Designing a minibinder against the ribosome-associated translation inhibitor RaiA

The binder covers an exposed strand edge near the N-terminus of RaiA from Dyella, the loop that follows it, and one face of the neighbouring helix. Its third strand pairs with the target's strand, while its helix lies against the target's helix.

Target sequence, possibly one domain of the protein: MSFLIEVSFLDMRPSKALYEDISRHALQLEHFAPTLTDCRITVRHTEARHRTGNHYRVLARVSLPGAQFEARRETGNDTHADVHVAVRDTFAALRRQLQDFLQVRRGEVKHHERPDAR

Starting binder, 66 residues: MTFEYDSGIVTIVLTVELRDGGFDLRRRLLLKNLADAERGLDDSAAFFERILEEVEREERRRRARR

The predicted pose of the binder on its target:
Amino acid sequence: MSFLIEVSFLDMRPSKALYEDISRHALQLEHFAPTLTDCRITVRHTEARHRTGNHYRVLARVSLPGAQFEARRETGNDTHADVHVAVRDTFAALRRQLQDFLQVRRGEVKHHERPDAR
Amino acid sequence: MTFEYDSGIVTIVLTVELRDGGFDLRRRLLLKNLADAERGLDDSAAFFERILEEVEREERRRRARR
């Protein structure tokens, strides 16, 4: 089974470390949920609206058969204007969503919800 | 601009769109065999670094021409 990782950097030049970090987070997530088919991440640089320099927005989406999940984070805090932290927290949020979804699907918690049954 | 790299373990497509004052970059990375995923990521990072240098050179050339 293959796995697609798509990363978009908008209005910025990412460091090698950031590029590698995002890819590793995506692989770790696939290891947790092997039914994932793709992971798509967007990191957008925006004009600094605060006097702290750069502002980044991170959006991530993952797909598996019958379900999709999204998470997003921003670097808007002077003390924590680190895009790597925003990336880490975004993937942590995706993992929590996947964890909840997989538990319901296995019937280990009250079985009442179907994926994409909206 | 589109740059491609293909091997037995990974396919990489880098799409770069130059803009006035910057650029957007998208990487599609297909890991063909997850057992080799870490090597695939290392290859992707090396490819990315080489291409980014070429893109920045092209960006400077376009600004000089206007």

All structures and outcomes here come from computer prediction, and none has been tested experimentally. Each round makes one or more mutations in the incumbent, the best binder so far, and compares the variant with it. Target residues are always labelled as such; all others belong to the binder.

Round 1. Problem: What follows from pairing F23N, in the third strand, with E38D, in the helix? Solution: The variant is far inferior by the score, and the starting design stays. F23 rests against target R13, whereas E38 has no consistent partner. The variant cannot be placed reliably on the target. Losing the aromatic surface is a plausible cause, but the two mutations are not separated.

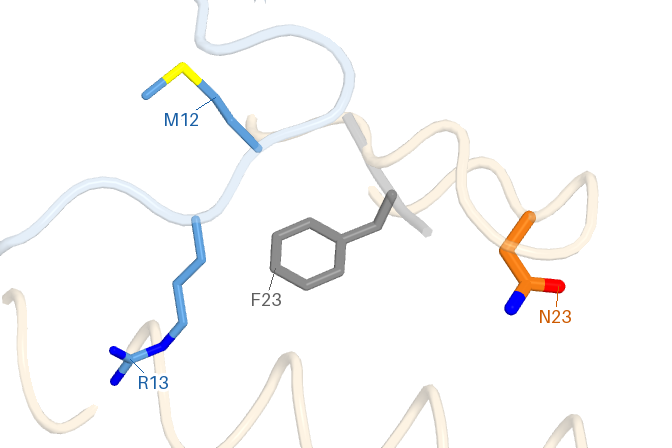
F23N overlaid on the incumbent's pose near target M12 and R13, with the old side chain gray, the new one orange and target residues blue. Only one of the repeated predictions is pictured each time, with dashes for its possible hydrogen bonds; some don't hold up in repeat predictions, and the text doesn't count them.

Round 2. Problem: How do the strand mutations D24M and L30I fare together? Solution: They are inferior by the score and are dropped. M24 still leans on target L10 but lacks the hydrogen bond that D24 makes to the backbone of target D11. I30 only grazes target S2, F3 and L4, where L30 sits firmly against target L4. Either loss could account for the decline.

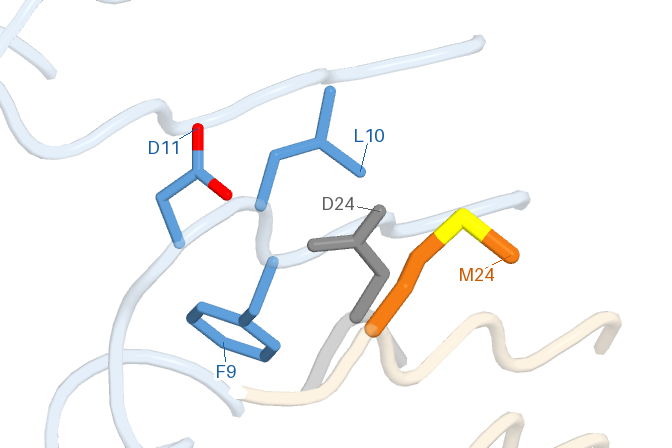
D24M beside target F9, L10 and D11.

Round 3. Problem: What does G22T do in the loop leading into the third strand? Solution: By the score it is far inferior, so glycine stays. G22 has no lasting contact with the target, yet the variant has no dependable binding pose. Contacts do not explain this. Glycine can adopt backbone angles that are difficult for threonine, and the loop may need them.

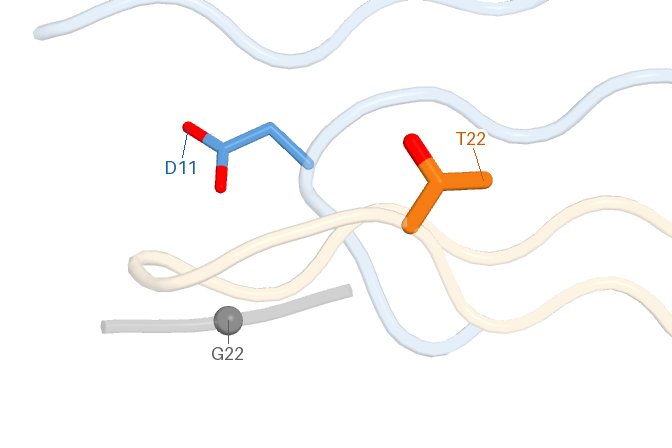
G22T overlaid on the incumbent's pose near target D11.

Round 4. Problem: How does L25W, in the pairing strand, compare with the incumbent? Solution: The two are about level by the score, and leucine is retained. W25 keeps the backbone hydrogen bond to target F9 and adds side-chain contact with target F9 and P14, while F48 now reaches target K16. However, D24 comes close to the similarly charged target D11, which may offset the extra packing. There appears to be room for a large ring here, without a clear benefit.

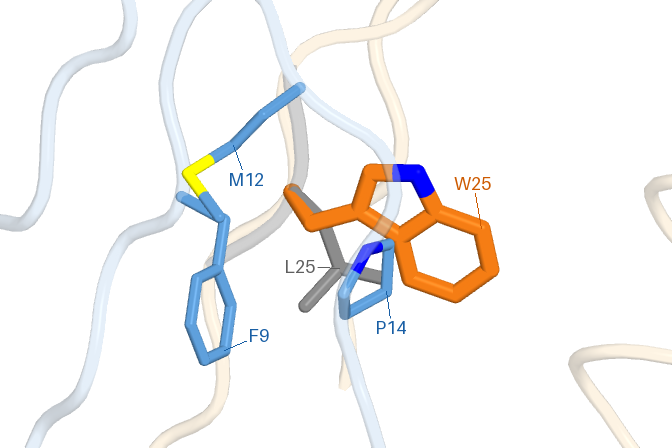
L25W among target F9, M12 and P14.

Round 5. Problem: What happens with L41F in the binder's helix? Solution: It proves far inferior by the score and is discarded. L41 nestles against S23 and L27 of the target helix, but with phenylalanine the predicted arrangement becomes uncertain. Both side chains are hydrophobic, so the likely difficulty is shape: a rigid ring may not fit between the helices.

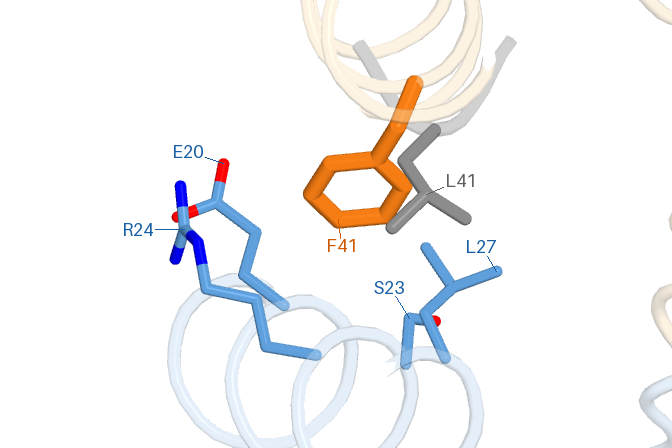
L41F near target E20, S23, R24 and L27.

Round 6. Problem: What is the effect of L29D in the third strand? Solution: The score puts it far below the incumbent, which stands. L29 meets target I5 through both a backbone hydrogen bond and its side chain. The aspartate variant finds no convincing position on the target, probably because a charged group is costly in this nonpolar setting.

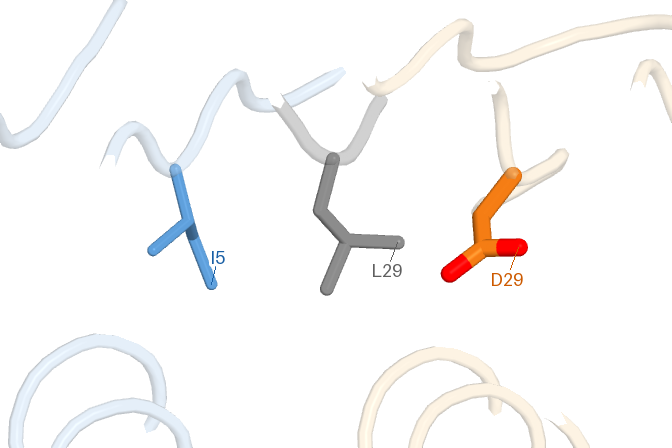
L29D overlaid on the incumbent's pose next to target I5.

Round 7. Problem: How does the binder respond to R26Y in the strand and L34I in the following loop? Solution: The pair is far inferior by the score, and neither is kept. R26 lies against target E6 and forms a salt bridge with it, and L34 contacts target E30. The variant's placement is unreliable. Tyrosine cannot supply the positive charge, and isoleucine may alter the loop, so the cause remains open.

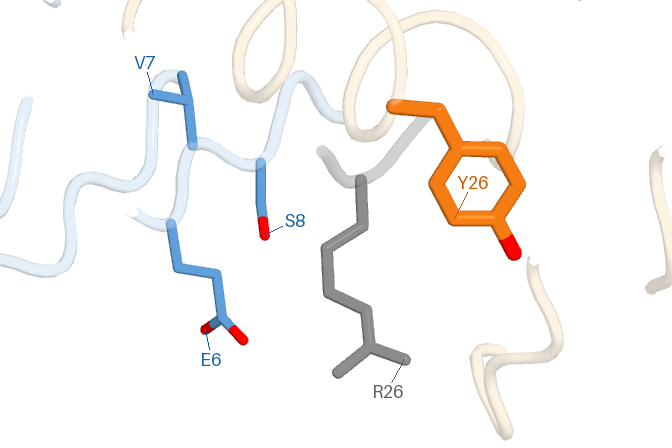
R26Y overlaid on the incumbent's pose beside target E6, V7 and S8.

Round 8. Problem: What comes of F48M in the helix? Solution: This variant is far superior by the score and becomes the incumbent. F48 contacts target P14 and Y19, while M48 keeps only the latter. Around it, target Y19 trades its contacts with R27 for hydrogen bonds to E49 and the backbone of A45. F23 gains a backbone hydrogen bond to target M12, and R28 stops packing against target E6. The slimmer, flexible methionine may let the helix and strand settle more comfortably around the target's tyrosine and loop.

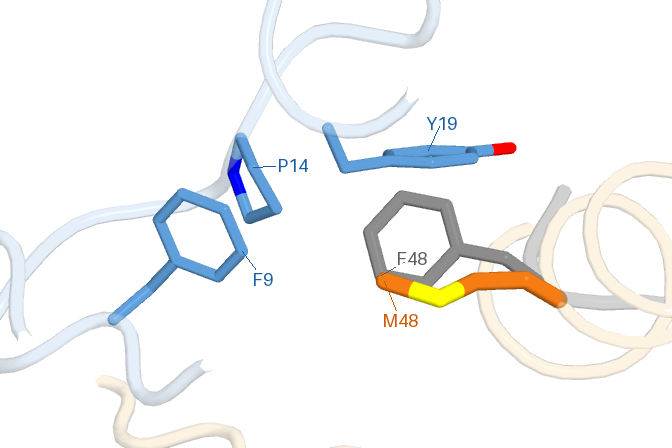
F48M with target F9, P14 and Y19.

Round 9. Problem: With M48 in place, how do F23Y in the strand and A45L in the helix perform? Solution: They are inferior by the score, so the incumbent holds. Y23 stays against target R13 but lacks the backbone hydrogen bonds that F23 makes to target D11 and M12. L45 contacts target Y19 and E20, but hydrogen bonds from positions 45 and 49 to target Y19 disappear. E49 instead forms a salt bridge with target K16, and R28 returns to target E6. Leucine may crowd the helices, though its effect is not isolated.

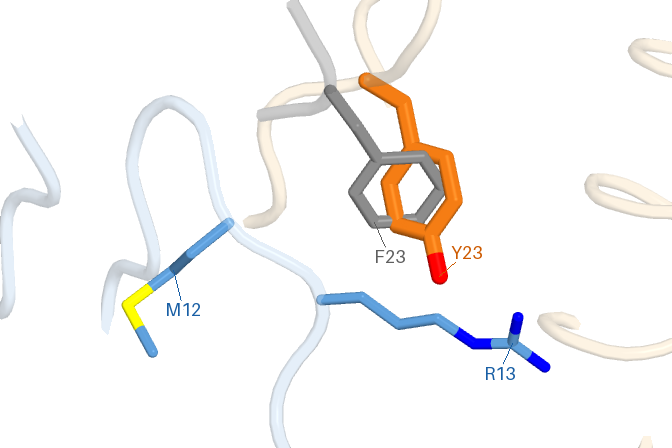
F23Y beside target M12 and R13.

Round 10. Problem: What results from the adjacent mutations G22T and F23Y? Solution: By the score the result is far inferior, and it is set aside. In the incumbent, G22 just brushes target D11, and F23 engages target D11, M12 and R13. The variant has no trustworthy pose. G22T is the likelier cause, since it has the same effect alone in round 3.

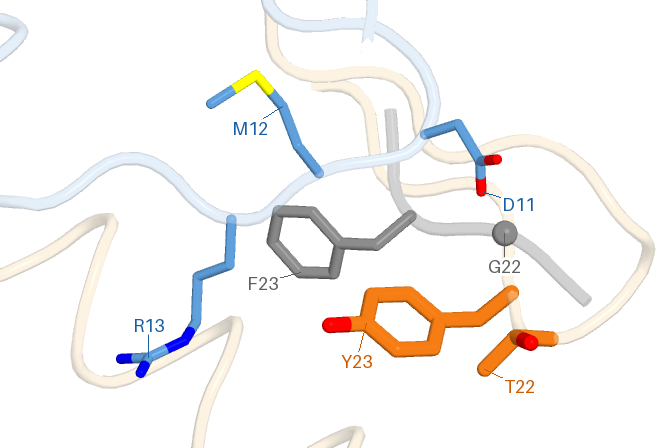
G22T and F23Y overlaid on the incumbent's pose near target D11, M12 and R13.

Round 11. Problem: Where do L25Y and R26Y, neighbours in the pairing strand, leave the design? Solution: It ends up far inferior by the score, and the incumbent is unchanged. L25 pairs with and rests on target F9, and R26 lies along target E6. With both replaced, the prediction cannot settle on a binding arrangement. Position 25 accepts tryptophan, and R26Y also features in round 7, so suspicion falls on R26Y, although it is never tested alone.

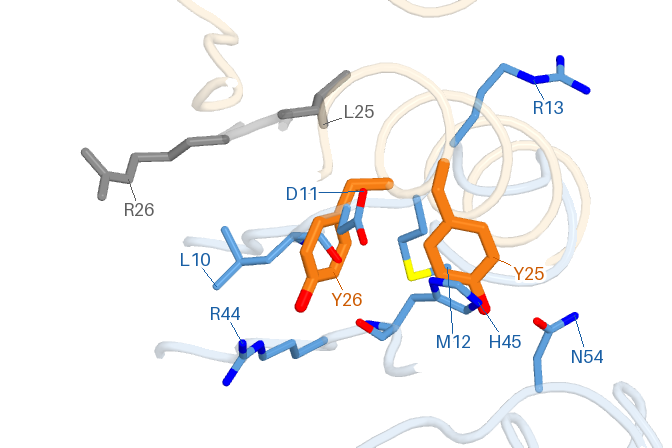
L25Y and R26Y overlaid on the incumbent's pose, with target L10, D11, M12 and R13 among the residues drawn.

Round 12. Problem: How does L29K fare in the third strand? Solution: Lysine is far inferior by the score, so L29 remains. The incumbent's backbone pairs with target I5 here, whereas the variant cannot be positioned with confidence. With round 6, this suggests that the position needs a hydrophobic side chain and tolerates neither sign of charge.

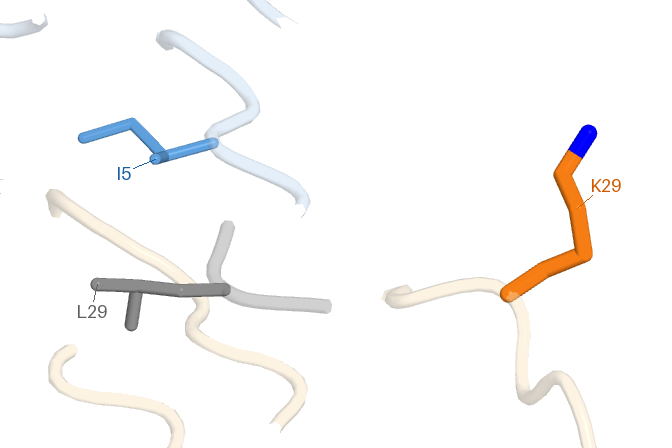
L29K overlaid on the incumbent's pose next to target I5.

Round 13. Problem: What does E59H do, late in the binder's helix? Solution: The score rates it far inferior, and it is not adopted. Neither glutamate nor histidine makes a persistent target contact. Even so, F23 loses its backbone hydrogen bonds to target D11 and M12, and A45 loses its bond to target Y19. The effect seems indirect, and the contacts do not show how it arises.

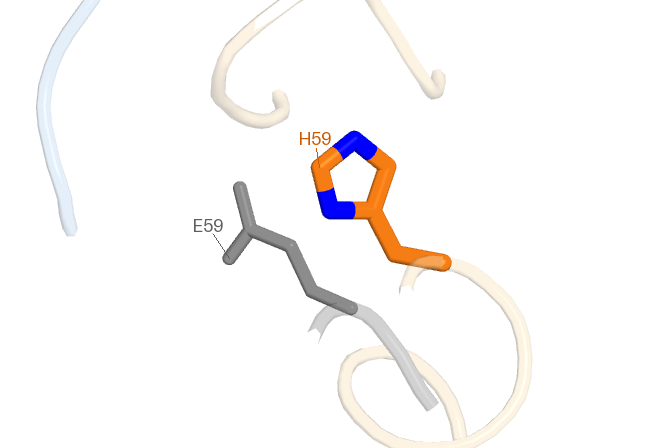
E59H, with no target residue close enough to be drawn.

Round 14. Problem: How do the strand mutations R27F and L30M work together? Solution: They roughly tie with the incumbent by the score and are not carried forward. F27 keeps the backbone pairing with target V7 and exchanges arginine's hydrogen bond to target S23 for packing against target V7 and Y19. M30 contacts target L4 as leucine does. Target R24 gains contact with L41 and a salt bridge with D42, while target Y19 hydrogen-bonds to S44 instead of A45 and E49. L34 loses its backbone bond to target M1. The gains and losses appear to cancel.

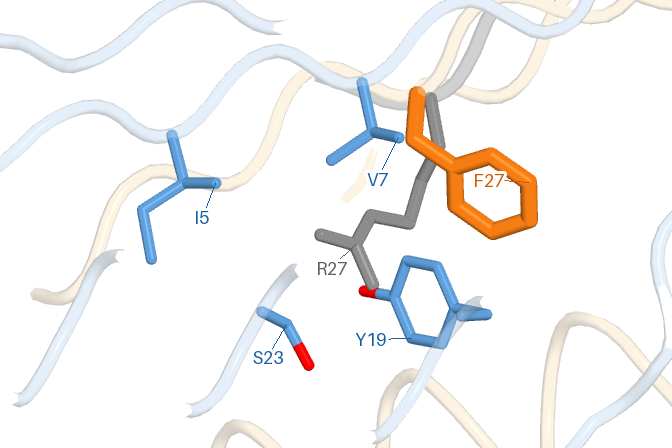
R27F among target I5, V7, Y19 and S23.

Round 15. Problem: What is the outcome of E38R with L41K, both in the helix? Solution: The combination is far inferior by the score and is rejected. E38 only skims target L27, while L41 sits against target S23 and L27. No reliable pose emerges for the variant. Lysine would put a charge into a hydrophobic contact, and both new residues could repel the nearby target R24, but their shares cannot be told apart.

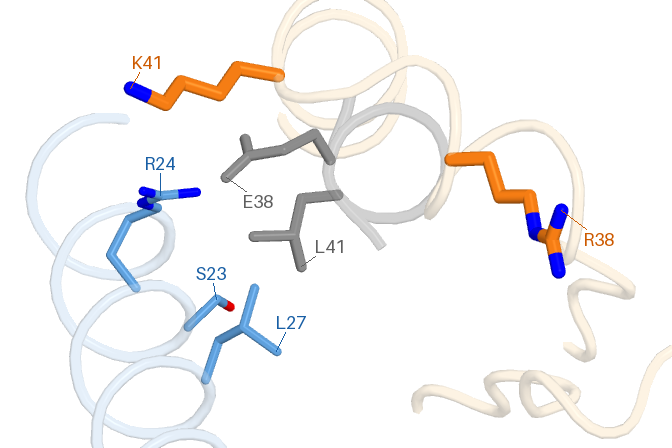
E38R and L41K overlaid on the incumbent's pose near target S23, R24 and L27.

Round 16. Problem: How does L52I, further along the helix, compare? Solution: Isoleucine is inferior by the score, so leucine stays. L52 lightly touches target P14 and Y19, and I52 grazes only the proline. F23 loses its backbone bonds to target D11 and M12, L25 stops packing on target F9, and R28 approaches the positively charged target R40. Branching closer to the backbone may shift how the helix supports the strand.

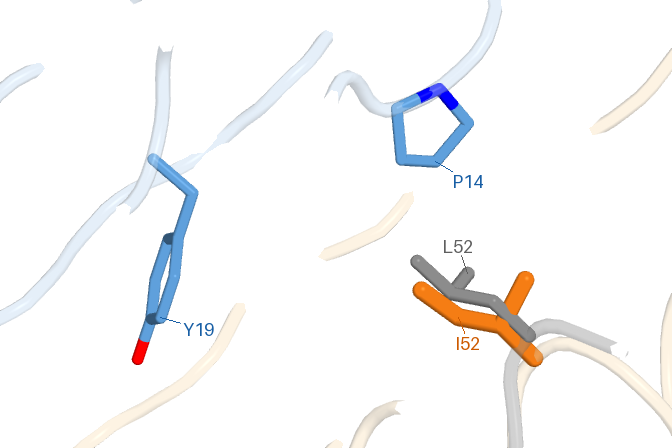
L52I near target P14 and Y19.

Round 17. Problem: What do F23Y and R27V, both in the third strand, do together? Solution: The pair is superior by the score and yields a new incumbent. Y23 shifts from target R13 to target P14, giving up the backbone bonds to target D11 and M12. V27 keeps the pairing with target V7, drops the hydrogen bond to target S23 and rests against target Y19. That tyrosine now hydrogen-bonds to S44 rather than A45 and E49. R28 regains packing with target E6, although D24 nears the like-charged target D11 and L34 loses its backbone bond to target M1. Valine suits strands and offers a compact nonpolar partner for the tyrosine ring, which may help, but neither mutation can be credited alone.

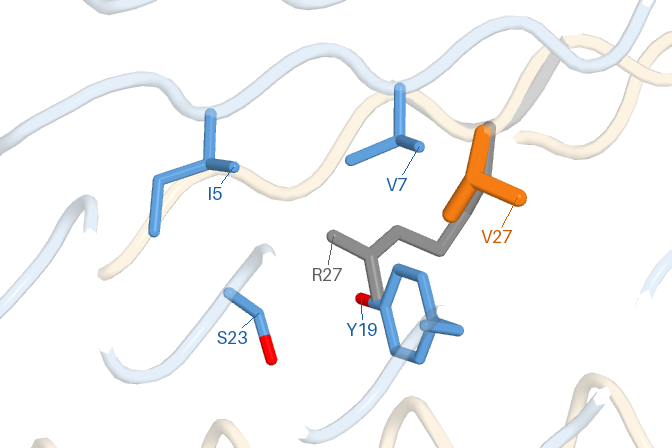
R27V among target I5, V7, Y19 and S23.

The best design overall carries F23Y, R27V and F48M. It is far superior to the start by the score, and its interface is predicted with confidence.

Final binder: MTFEYDSGIVTIVLTVELRDGGYDLRVRLLLKNLADAERGLDDSAAFMERILEEVEREERRRRARR

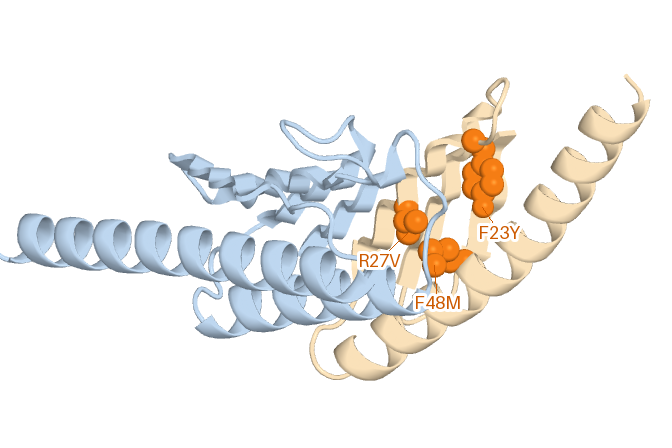
The whole final complex, with the target pale blue, the binder pale orange and the side chains that differ from the start shown as orange spheres.

For this target, the predictions favor a continuous strand pairing, in which binder positions 25, 27, 29 and 31 hydrogen-bond to the backbone of target F9, V7, I5 and F3. Position 29 is best kept as leucine against target I5, and position 25 accepts leucine or tryptophan. The favored design also keeps D24 bonded to the backbone of target D11, L30 on target L4, and arginines 26 and 28 beside the acidic target E6.

Target Y19 is the centre of the modelled helix contact, surrounded by V27, S44, A45 and M48. Methionine over phenylalanine at 48 is the clearest single preference, while V27 and Y23 are favored as a pair. Leucine suits position 41 against target S23 and L27, and position 52 against target P14. At the edge, E49 and E56 form salt bridges with target K16 and R13.

The predictions argue against a charge at 29, phenylalanine at 41, isoleucine at 52, threonine at 22 and histidine at 59, even though the last two positions have little or no target contact. Tyrosine at 26, lysine at 41 and leucine at 45 are also suspect, but only on the evidence of combined mutations.